A minibinder for the ribosomal protein uS8c

The target was uS8c, a protein of the chloroplast ribosome's small subunit.

Target sequence: MVTDNIADMLTRIRNANMVKHEIVEIPGTKMSKAIAEILKEEGFIENFETYTENSNQYLLLSLKYEGQSRERIINKIERVSKPGLRVYANSKTLPLVLNGLGIAIISTSKGVMTNRKAKSLGIGGEVLCYIW

The site lay mainly across the target's strands, where Ile23, Tyr51 and Leu60 offered nonpolar surface among polar residues such as Glu25, Glu46, Asn47 and Glu49. Lys40, in a helix, and Glu22 and Arg70, in loops, added further charges. The binder, 77 residues long, met this surface with its second and third helices.

Starting binder sequence: QDEEIRRFVEEVLRENPDADSSTLFKIVFSAAKELAKDEKIANLSEFLRRVLIIFARLIRRRREEEEERRRREEERR

The two are predicted to dock like this:
């Protein structure tokens, strides 16, 4: 049984990225789809698609590598807020990841978004993860 | 079986020479879903995974070949 679906998603991506797999399969939820959309928009993954099988929803993420040496686009993924220890920030305390070179994914009242978008809207939320 | 999938993906790429990789991804995925229905594929999840893996490899290879070609063009005098 998985008690932290976000942590499970990030672990699956981290493991696949480490061994340079092309595709990673992730259980589909509203949250995992929202995170995948942000990763695509921010250029960390190439694309993703959803499908349903036996009433279960899944995501297939196409991981992104750069150049002939296949250098990883995603260098690190860090889970921040956890079920046993939630982490929140207001619009003024939103984290800056790697001096702006990375992103933080924030769960807000207006949806899941990057730290930059949350700051531009003047809202805070739960800090889900960092990616750089 | 993988050879048949490879030919399928190559056909989609050939039919859409001007599409970017994101558009090609969606086209390949959609076409693969229709093919799975027509062929009554038992394990849809595994089939789609295989198709996308082969697609990703083909797209990467094409990008690497195009990039190498450009470098050789830039080095000519």
């Amino acid at each position: 049984m998985v008690t932290d679906n976000i942590a499970d998603m990030l672990t699956r991506i981290r493991n696949a990225n480490m061994v340079k797999h092309e595709i990673v399969e992730i259980p589909g939820t509203k949250m995992s789809k929202a995170i995948a959309e942000i990763l695509k928009e921010e250029g960390f993954i190439e694309n993703f698609e959803t499908y349903t099988e036996n009433s279960n929803q899944y995501l297939l993420l196409s991981l992104k590598y750069e150049g002939q040496s296949r250098e990883r686009i995603i260098n690190k993924i860090e889970r921040v807020s956890k079920p046993g220890l939630r982490v929140y920030a207001n619009s003024k305390t939103l984290p800056l990841v790697l001096n702006g070179l990375g992103i933080a994914i924030i769960s807000t009242s207006k949806g899941v978004m990057t730290n930059r978008k949350a700051k531009s809207l003047g809202i805070g939320g739960e800090v889900l993860c960092y990616i750089w | 079986q993988d050879e048949e999938i490879r030919r399928f993906v190559e056909e989609v790429l050939r039919e859409n020479p001007d599409a970017d990789s994101s558009t090609l991804f969606k086209i390949v995925f959609s076409a693969a879903k229709e093919l799975a229905k027509d062929e009554k594929i038992a394990n849809l999840s595994e089939f789609l995974r295989r198709v996308l893996i082969i697609f990703a490899r083909l797209i990467r290879r094409r990008r690497e070949e195009e990039e190498e070609r450009r470098r050789r063009e830039e080095e000519r005098r």

All structures and outcomes here were computed, so they are predictions that no measurement has verified. Each candidate was made from the running best, initially the starting design, and compared with it. Replacements always refer to the binder.

Candidate 1. The replacement p.Lys26Arg changed a second-helix lysine that sat close to the like charge of the target's Lys40. Its predicted effect on binding was a probable wash, and the starting design stayed. The arginine only grazed the target's Glu49, apparently too lightly to matter.

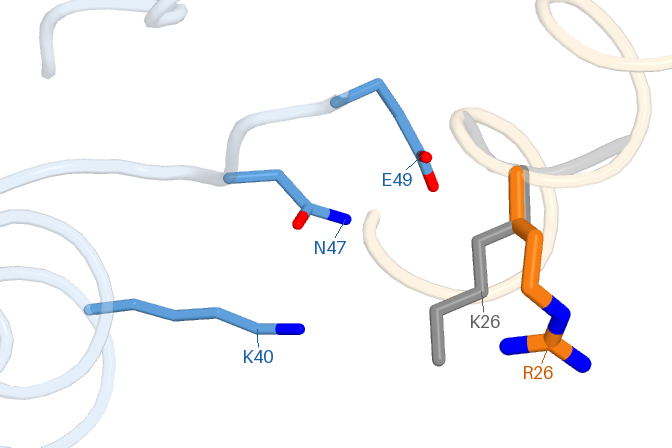
The p.Lys26Arg site with the target's Lys40, Asn47 and Glu49, showing the old side chain in gray, the new in orange and target residues in blue. Throughout, dashed lines are the polar contacts of just the one model drawn; a bond that most other predictions lack is treated as absent in the text.

Candidate 2. In the same helix, p.Ser22Asp replaced a serine that hydrogen-bonded to the target's Asn47, including through backbone. With this replacement, the binder likely ranked above the running best, and it was carried forward. The aspartate kept a hydrogen bond to Asn47 and formed a salt bridge with the target's Lys40. A carboxylate can both accept hydrogen bonds and pair with a positive charge, which probably suited it to this spot.

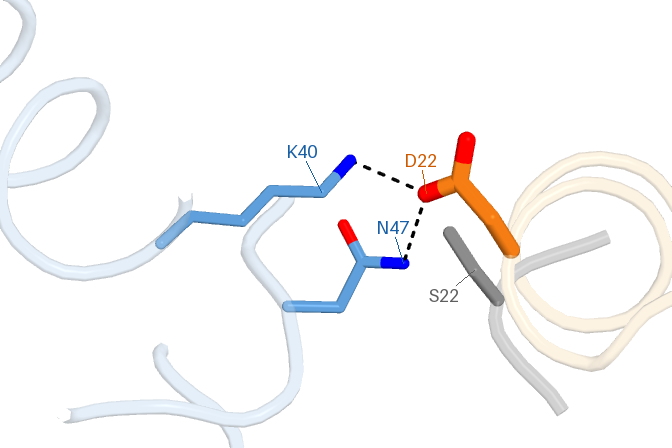
The p.Ser22Asp site with the target's Lys40 and Asn47.

Candidate 3. In the third helix, p.Ile53Thr replaced an isoleucine resting against the target's Glu22 and Ile23. The substitution enhanced predicted affinity and was kept. Threonine touched Glu22 alone. Elsewhere, the binder's Lys26 no longer sat close to the target's Lys40, and its Ser45 stopped packing against the target's Tyr51. A smaller, more polar side chain may have been a better neighbor for a glutamate, though the contacts did not settle the cause.

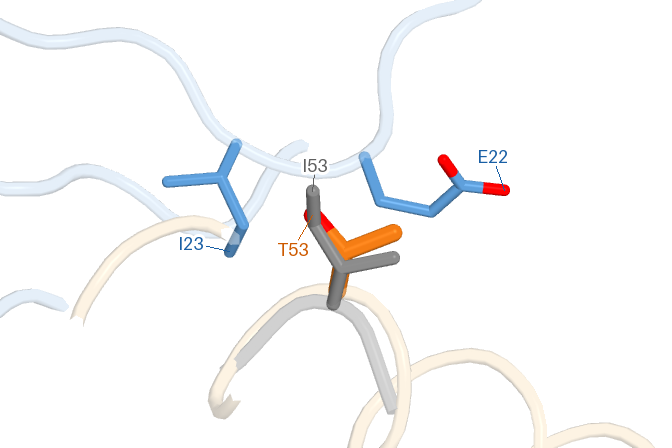
The p.Ile53Thr site with the target's Glu22 and Ile23.

Candidate 4. This combined p.Phe29Asp and p.Ser45Ala. The second-helix phenylalanine lay across the target's Glu49, Thr50 and Tyr51, while the third-helix serine hydrogen-bonded to the target's Glu25 and Tyr51. My read was a probable large loss in affinity, and the pair was dropped. The variant could not be placed reliably on the target. Putting a negative charge near Glu49 in place of a ring and removing the serine's hydroxyl were both plausible causes, but their effects could not be separated.

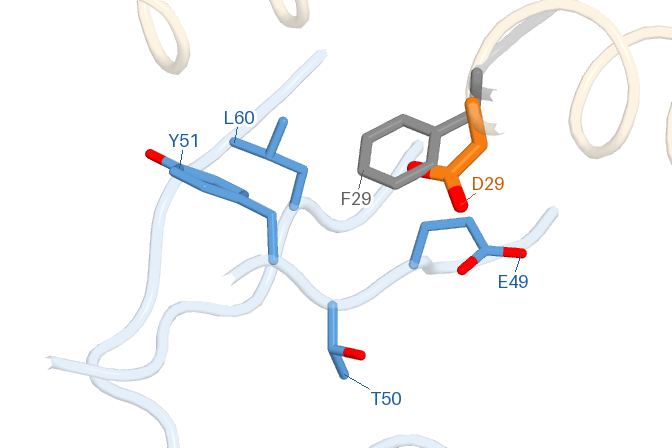
The p.Phe29Asp site, with the variant laid onto the earlier design's pose beside the target's Glu49, Thr50, Tyr51 and Leu60.

Candidate 5. The replacements p.Arg49Lys and p.Glu64Leu both fell in the third helix. The arginine leaned on the target's Ile23 and Leu60, and the glutamate had no stable partner on the target. Under this pair, computed affinity went up, and both were retained. Lysine stayed against Leu60, the new leucine reached the target's Gln68, and the binder's Arg60 gained a hydrogen bond to the backbone of the target's Gly67. The extra contact with that loop may have helped, but neither replacement could be credited alone.

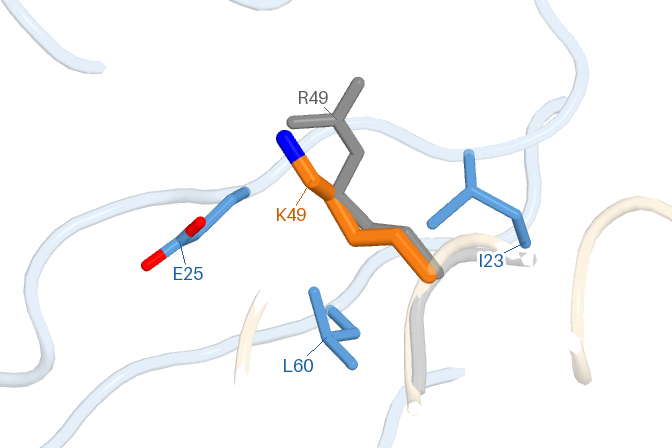
The p.Arg49Lys site with the target's Ile23, Glu25 and Leu60.

Candidate 6. In the second helix, p.Lys33Leu replaced a lysine that brushed the target's Thr50, and p.Glu34Arg a glutamate with no lasting target contact. The predicted effect was a probable improvement, making this the running best. Leucine just grazed the target's Tyr51, and arginine found no partner. The binder's Leu48 gained contact with the target's Leu60, while its Leu64 left the target's Gln68. A small shift in packing was possible, but the contacts did not clearly explain the gain or assign it to either replacement.

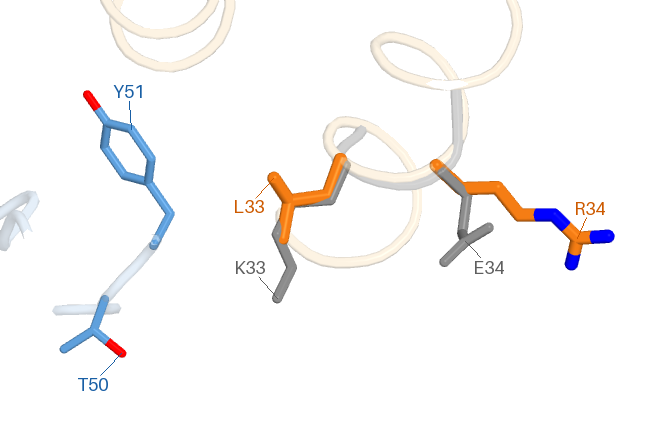
The p.Lys33Leu and p.Glu34Arg sites with the target's Thr50 and Tyr51.

Candidate 7. The replacement p.Phe25Ile removed a second-helix ring that lay against the target's Asn47, Phe48, Glu49 and Ser62. The resulting binder likely ranked below the running best and was set aside. Isoleucine reached only Asn47. New contacts from the binder's Phe29 to the target's Leu60, and from its Leu64 to the target's Gln68, apparently did not compensate. A smaller, branched side chain probably could not cover the strand surface as a flat ring did.

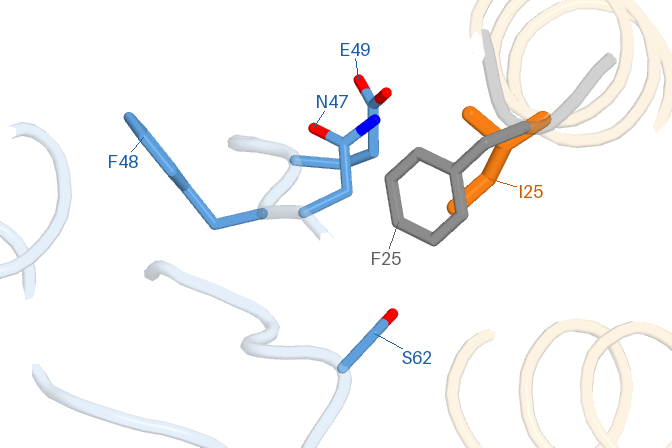
The p.Phe25Ile site with the target's Asn47, Phe48, Glu49 and Ser62.

Candidate 8. Here p.Ala42Gly changed a loop alanine that skimmed the target's Glu53, and p.Ile54Val a third-helix isoleucine without steady target contact. The substitutions were neutral for predicted affinity and were not kept. Neither new residue engaged the target, so trimming these side chains seemed to remove little of value.

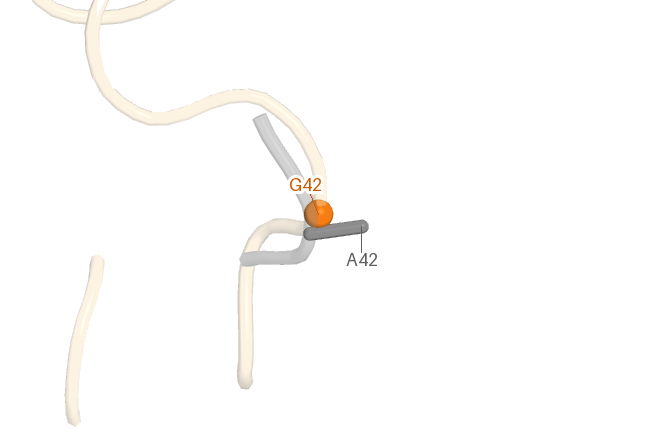
The p.Ala42Gly site, with no target residue near enough to draw.

Candidate 9. This paired p.Thr23Ala in the second helix with p.Glu46Asp in the third, where neither original residue had a consistent target contact. My read was probably no real difference in affinity, and the running best stood. The shorter side chains also stayed clear of the target, which likely explained the result.

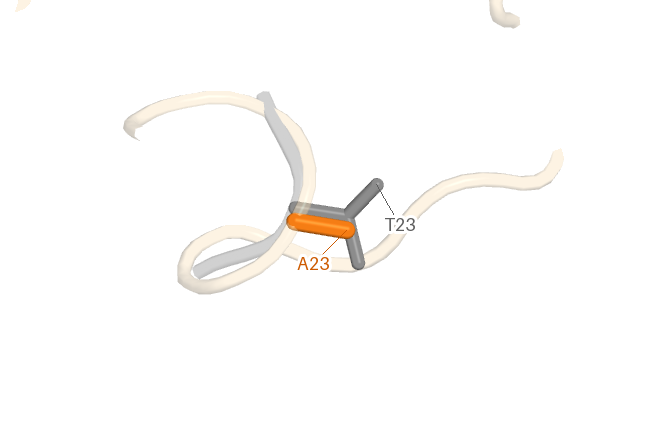
The p.Thr23Ala site, with no target residue within drawing range.

Candidate 10. The loop replacement p.Ala42Gly returned alongside p.Ile59Met in the third helix. The alanine lightly touched the target's Glu53, while the isoleucine had no regular target partner. Under this pair, modelled affinity held steady, and neither was adopted. Glycine and methionine made no lasting target contacts, again suggesting that the touch on Glu53 mattered little.

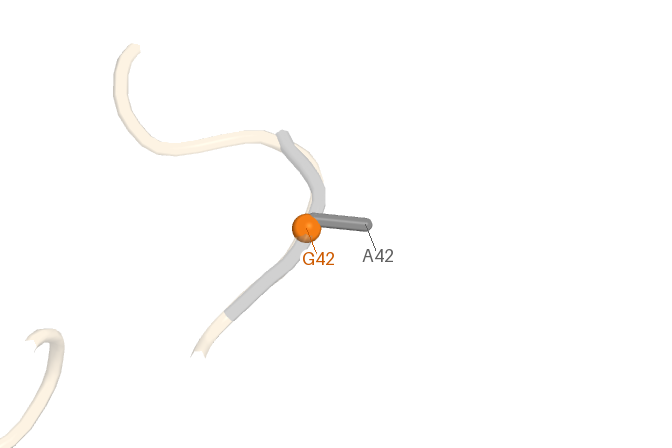
The p.Ala42Gly site, with no target residue close enough to show.

Candidate 11. The replacements p.Asp2Glu and p.Asp38Glu lengthened acidic side chains in the first and second helices, neither in steady contact with the target. The prediction for binding was a probable wash, so both aspartates stayed. The glutamates preserved the charge and found no target partners, presumably leaving the interface much as before.

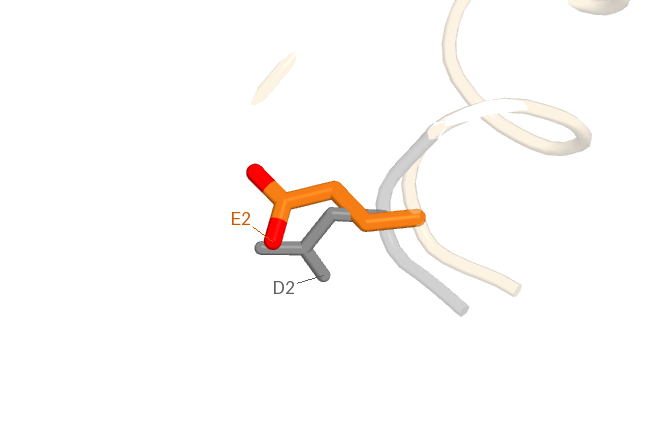
The p.Asp2Glu site, with no target residue near enough to appear.

Candidate 12. This joined p.Gln1Gly, at the binder's amino terminus, with p.Ile59Met. Neither old residue held a contact with the target. With these replacements, the binder likely ranked alongside the running best, which remained in place. The new residues did not engage the target either. The binder's Lys26 lost its closeness to the target's Lys40 without evident benefit, hinting that this repulsion was minor.

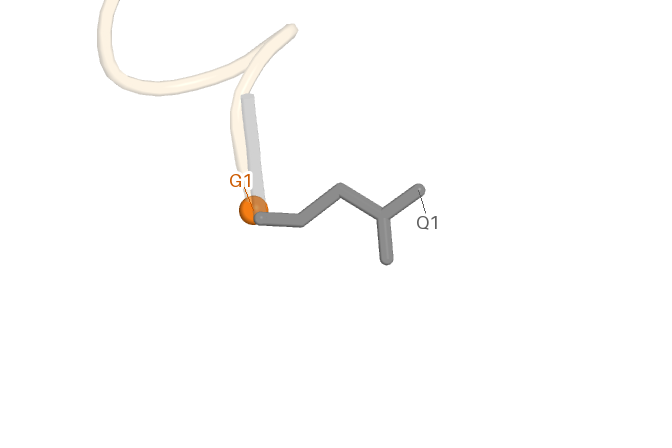
The p.Gln1Gly site, with no target residue close enough to draw.

Candidate 13. The replacement p.Phe25Leu offered another aliphatic side chain in place of the ring covering the target's Asn47, Phe48, Glu49 and Ser62. The substitution reduced predicted affinity and was dropped. Leucine held Asn47 and Glu49 but missed Phe48 and Ser62. The binder's Asp22 also lost its hydrogen bond to Asn47, although its Phe29 gained the target's Leu60. Together with the isoleucine result, this suggested that position 25 needed the ring's breadth as well as its nonpolar character.

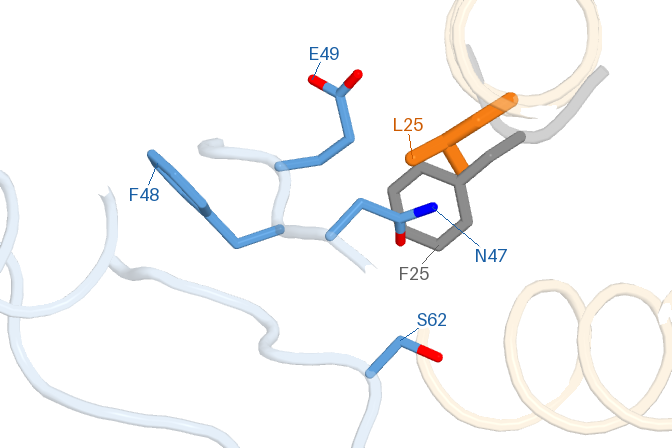
The p.Phe25Leu site with the target's Asn47, Phe48, Glu49 and Ser62.

Candidate 14. Here p.Ile59Met was tested alone, at a third-helix position lacking stable target contact. My read was that affinity probably did not change appreciably, and isoleucine stayed. Methionine likewise found no target partner, consistent with the paired candidates that had contained it.

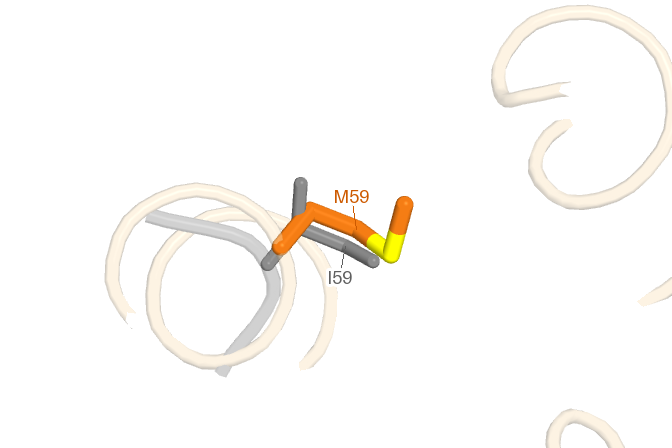
The p.Ile59Met site, with no target residue in drawing range.

Candidate 15. This combined p.Phe29Leu, at the ring spanning the target's Glu49, Thr50 and Tyr51, with p.Leu52Phe, at a third-helix leucine seated on the target's Ile23 and Leu60. Under the pair, predicted affinity fell sharply, and both were discarded. The new leucine kept only Tyr51. The new phenylalanine still touched Ile23 and Leu60, but the binder's Lys49 lost both. Gains elsewhere, including a salt bridge from the binder's Arg60 to the target's Glu22, did not make up the difference. Lost coverage at position 29, crowding at position 52, or both could have been responsible.

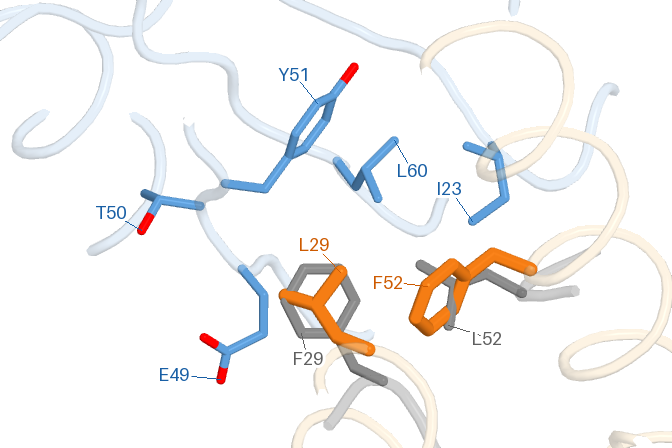
The p.Phe29Leu and p.Leu52Phe sites with the target's Ile23, Glu49, Thr50, Tyr51 and Leu60.

Candidate 16. The replacement p.Leu52His changed only the leucine resting on the target's Ile23 and Leu60. The predicted effect on binding was a probable severe impairment, and leucine stayed. No dependable bound arrangement emerged. Histidine's polar, rigid ring was likely a poor match for this aliphatic patch. Both candidates with a ring here fared badly, but only this one isolated the position.

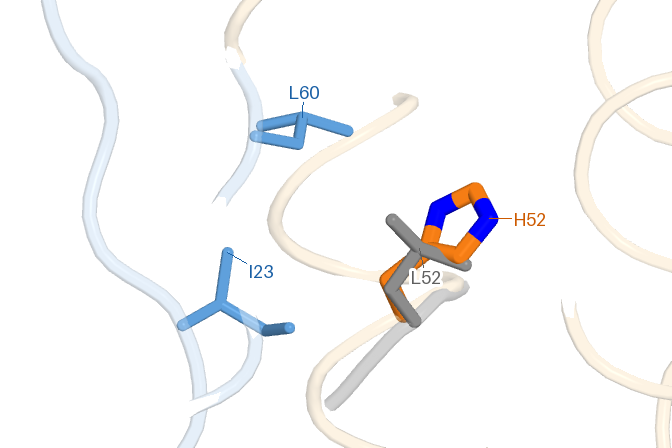
The p.Leu52His site with the target's Ile23 and Leu60.

Candidate 17. The replacements p.Asp20Ser, in a loop, and p.Asp38Glu, in the second helix, changed aspartates with no persistent target contacts. The binder likely ranked level with the running best, and the pair was not kept. Neither new side chain engaged the target, which probably explained why even removing a charge mattered little.

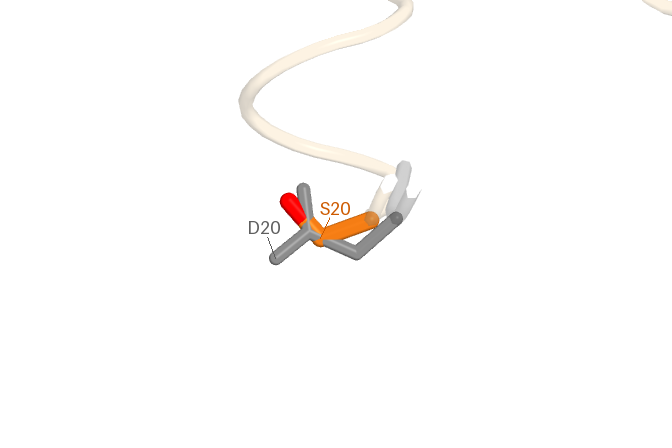
The p.Asp20Ser site, with no target residue near enough to show.

Candidate 18. Here p.Glu46Asp alone shortened a third-helix glutamate that had no steady hold on the target. The substitution was neutral with respect to computed affinity and was not adopted. Aspartate made no stable target contact either, in keeping with candidate 9.

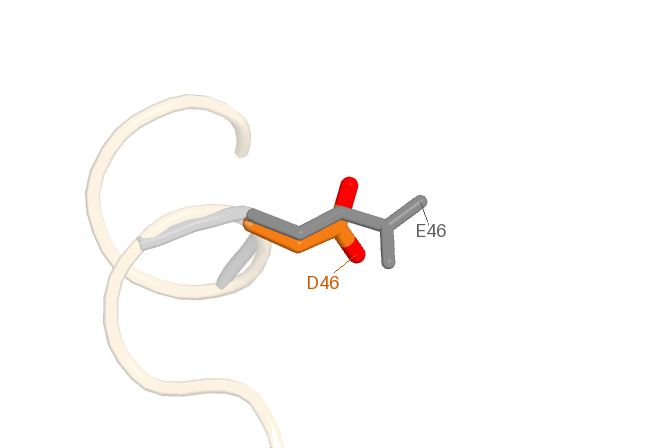
The p.Glu46Asp site, with no target residue close enough to appear.

The overall best was candidate 6, carrying p.Ser22Asp, p.Lys33Leu, p.Glu34Arg, p.Arg49Lys, p.Ile53Thr and p.Glu64Leu. It was predicted to bind far better than the starting design, with a confidently modelled interface.

Final binder sequence: QDEEIRRFVEEVLRENPDADSDTLFKIVFSAALRLAKDEKIANLSEFLKRVLTIFARLIRRRRLEEEERRRREEERR

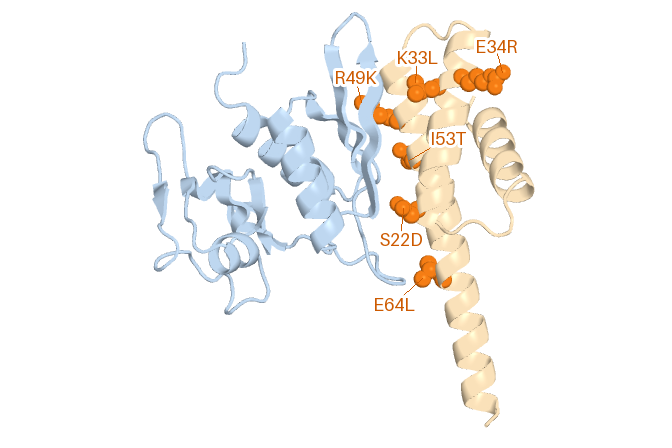
The whole final complex, with the target in pale blue, the binder in pale orange and side chains that differ from the start as orange spheres.

On the binder's second helix, the predictions favored aspartate at position 22, pairing with the target's Lys40 and hydrogen-bonding to its Asn47, and phenylalanine at 25, covering the target's Asn47, Phe48, Glu49 and Ser62. The binder's Phe29, over the target's Glu49 to Tyr51, also looked worth keeping, though it was only changed in pairs.

On the third helix, they favored leucine at 52 against the target's Ile23 and Leu60, and the small, polar threonine at 53 beside its Glu22. The binder's Leu44, Leu48 and Lys49 extended the packing over the strands, and its Ser45 hydrogen-bonded to the target's Glu25 and Tyr51. The binder's Arg57 and Arg63 formed salt bridges with the target's Glu22 and Glu46, respectively. None of these supporting residues was tested alone, and lysine at 49 with leucine at 64, like leucine at 33 with arginine at 34, was favored only as a pair.

The predictions argued against isoleucine or leucine at 25, histidine at 52, and replacing Phe29 together with Ser45 or Leu52 in the ways tried. Conservative changes away from the interface mostly did little. What they favored was broad aromatic cover on the strands, aliphatic packing on the target's Ile23 and Leu60, and complementary charges around the edge.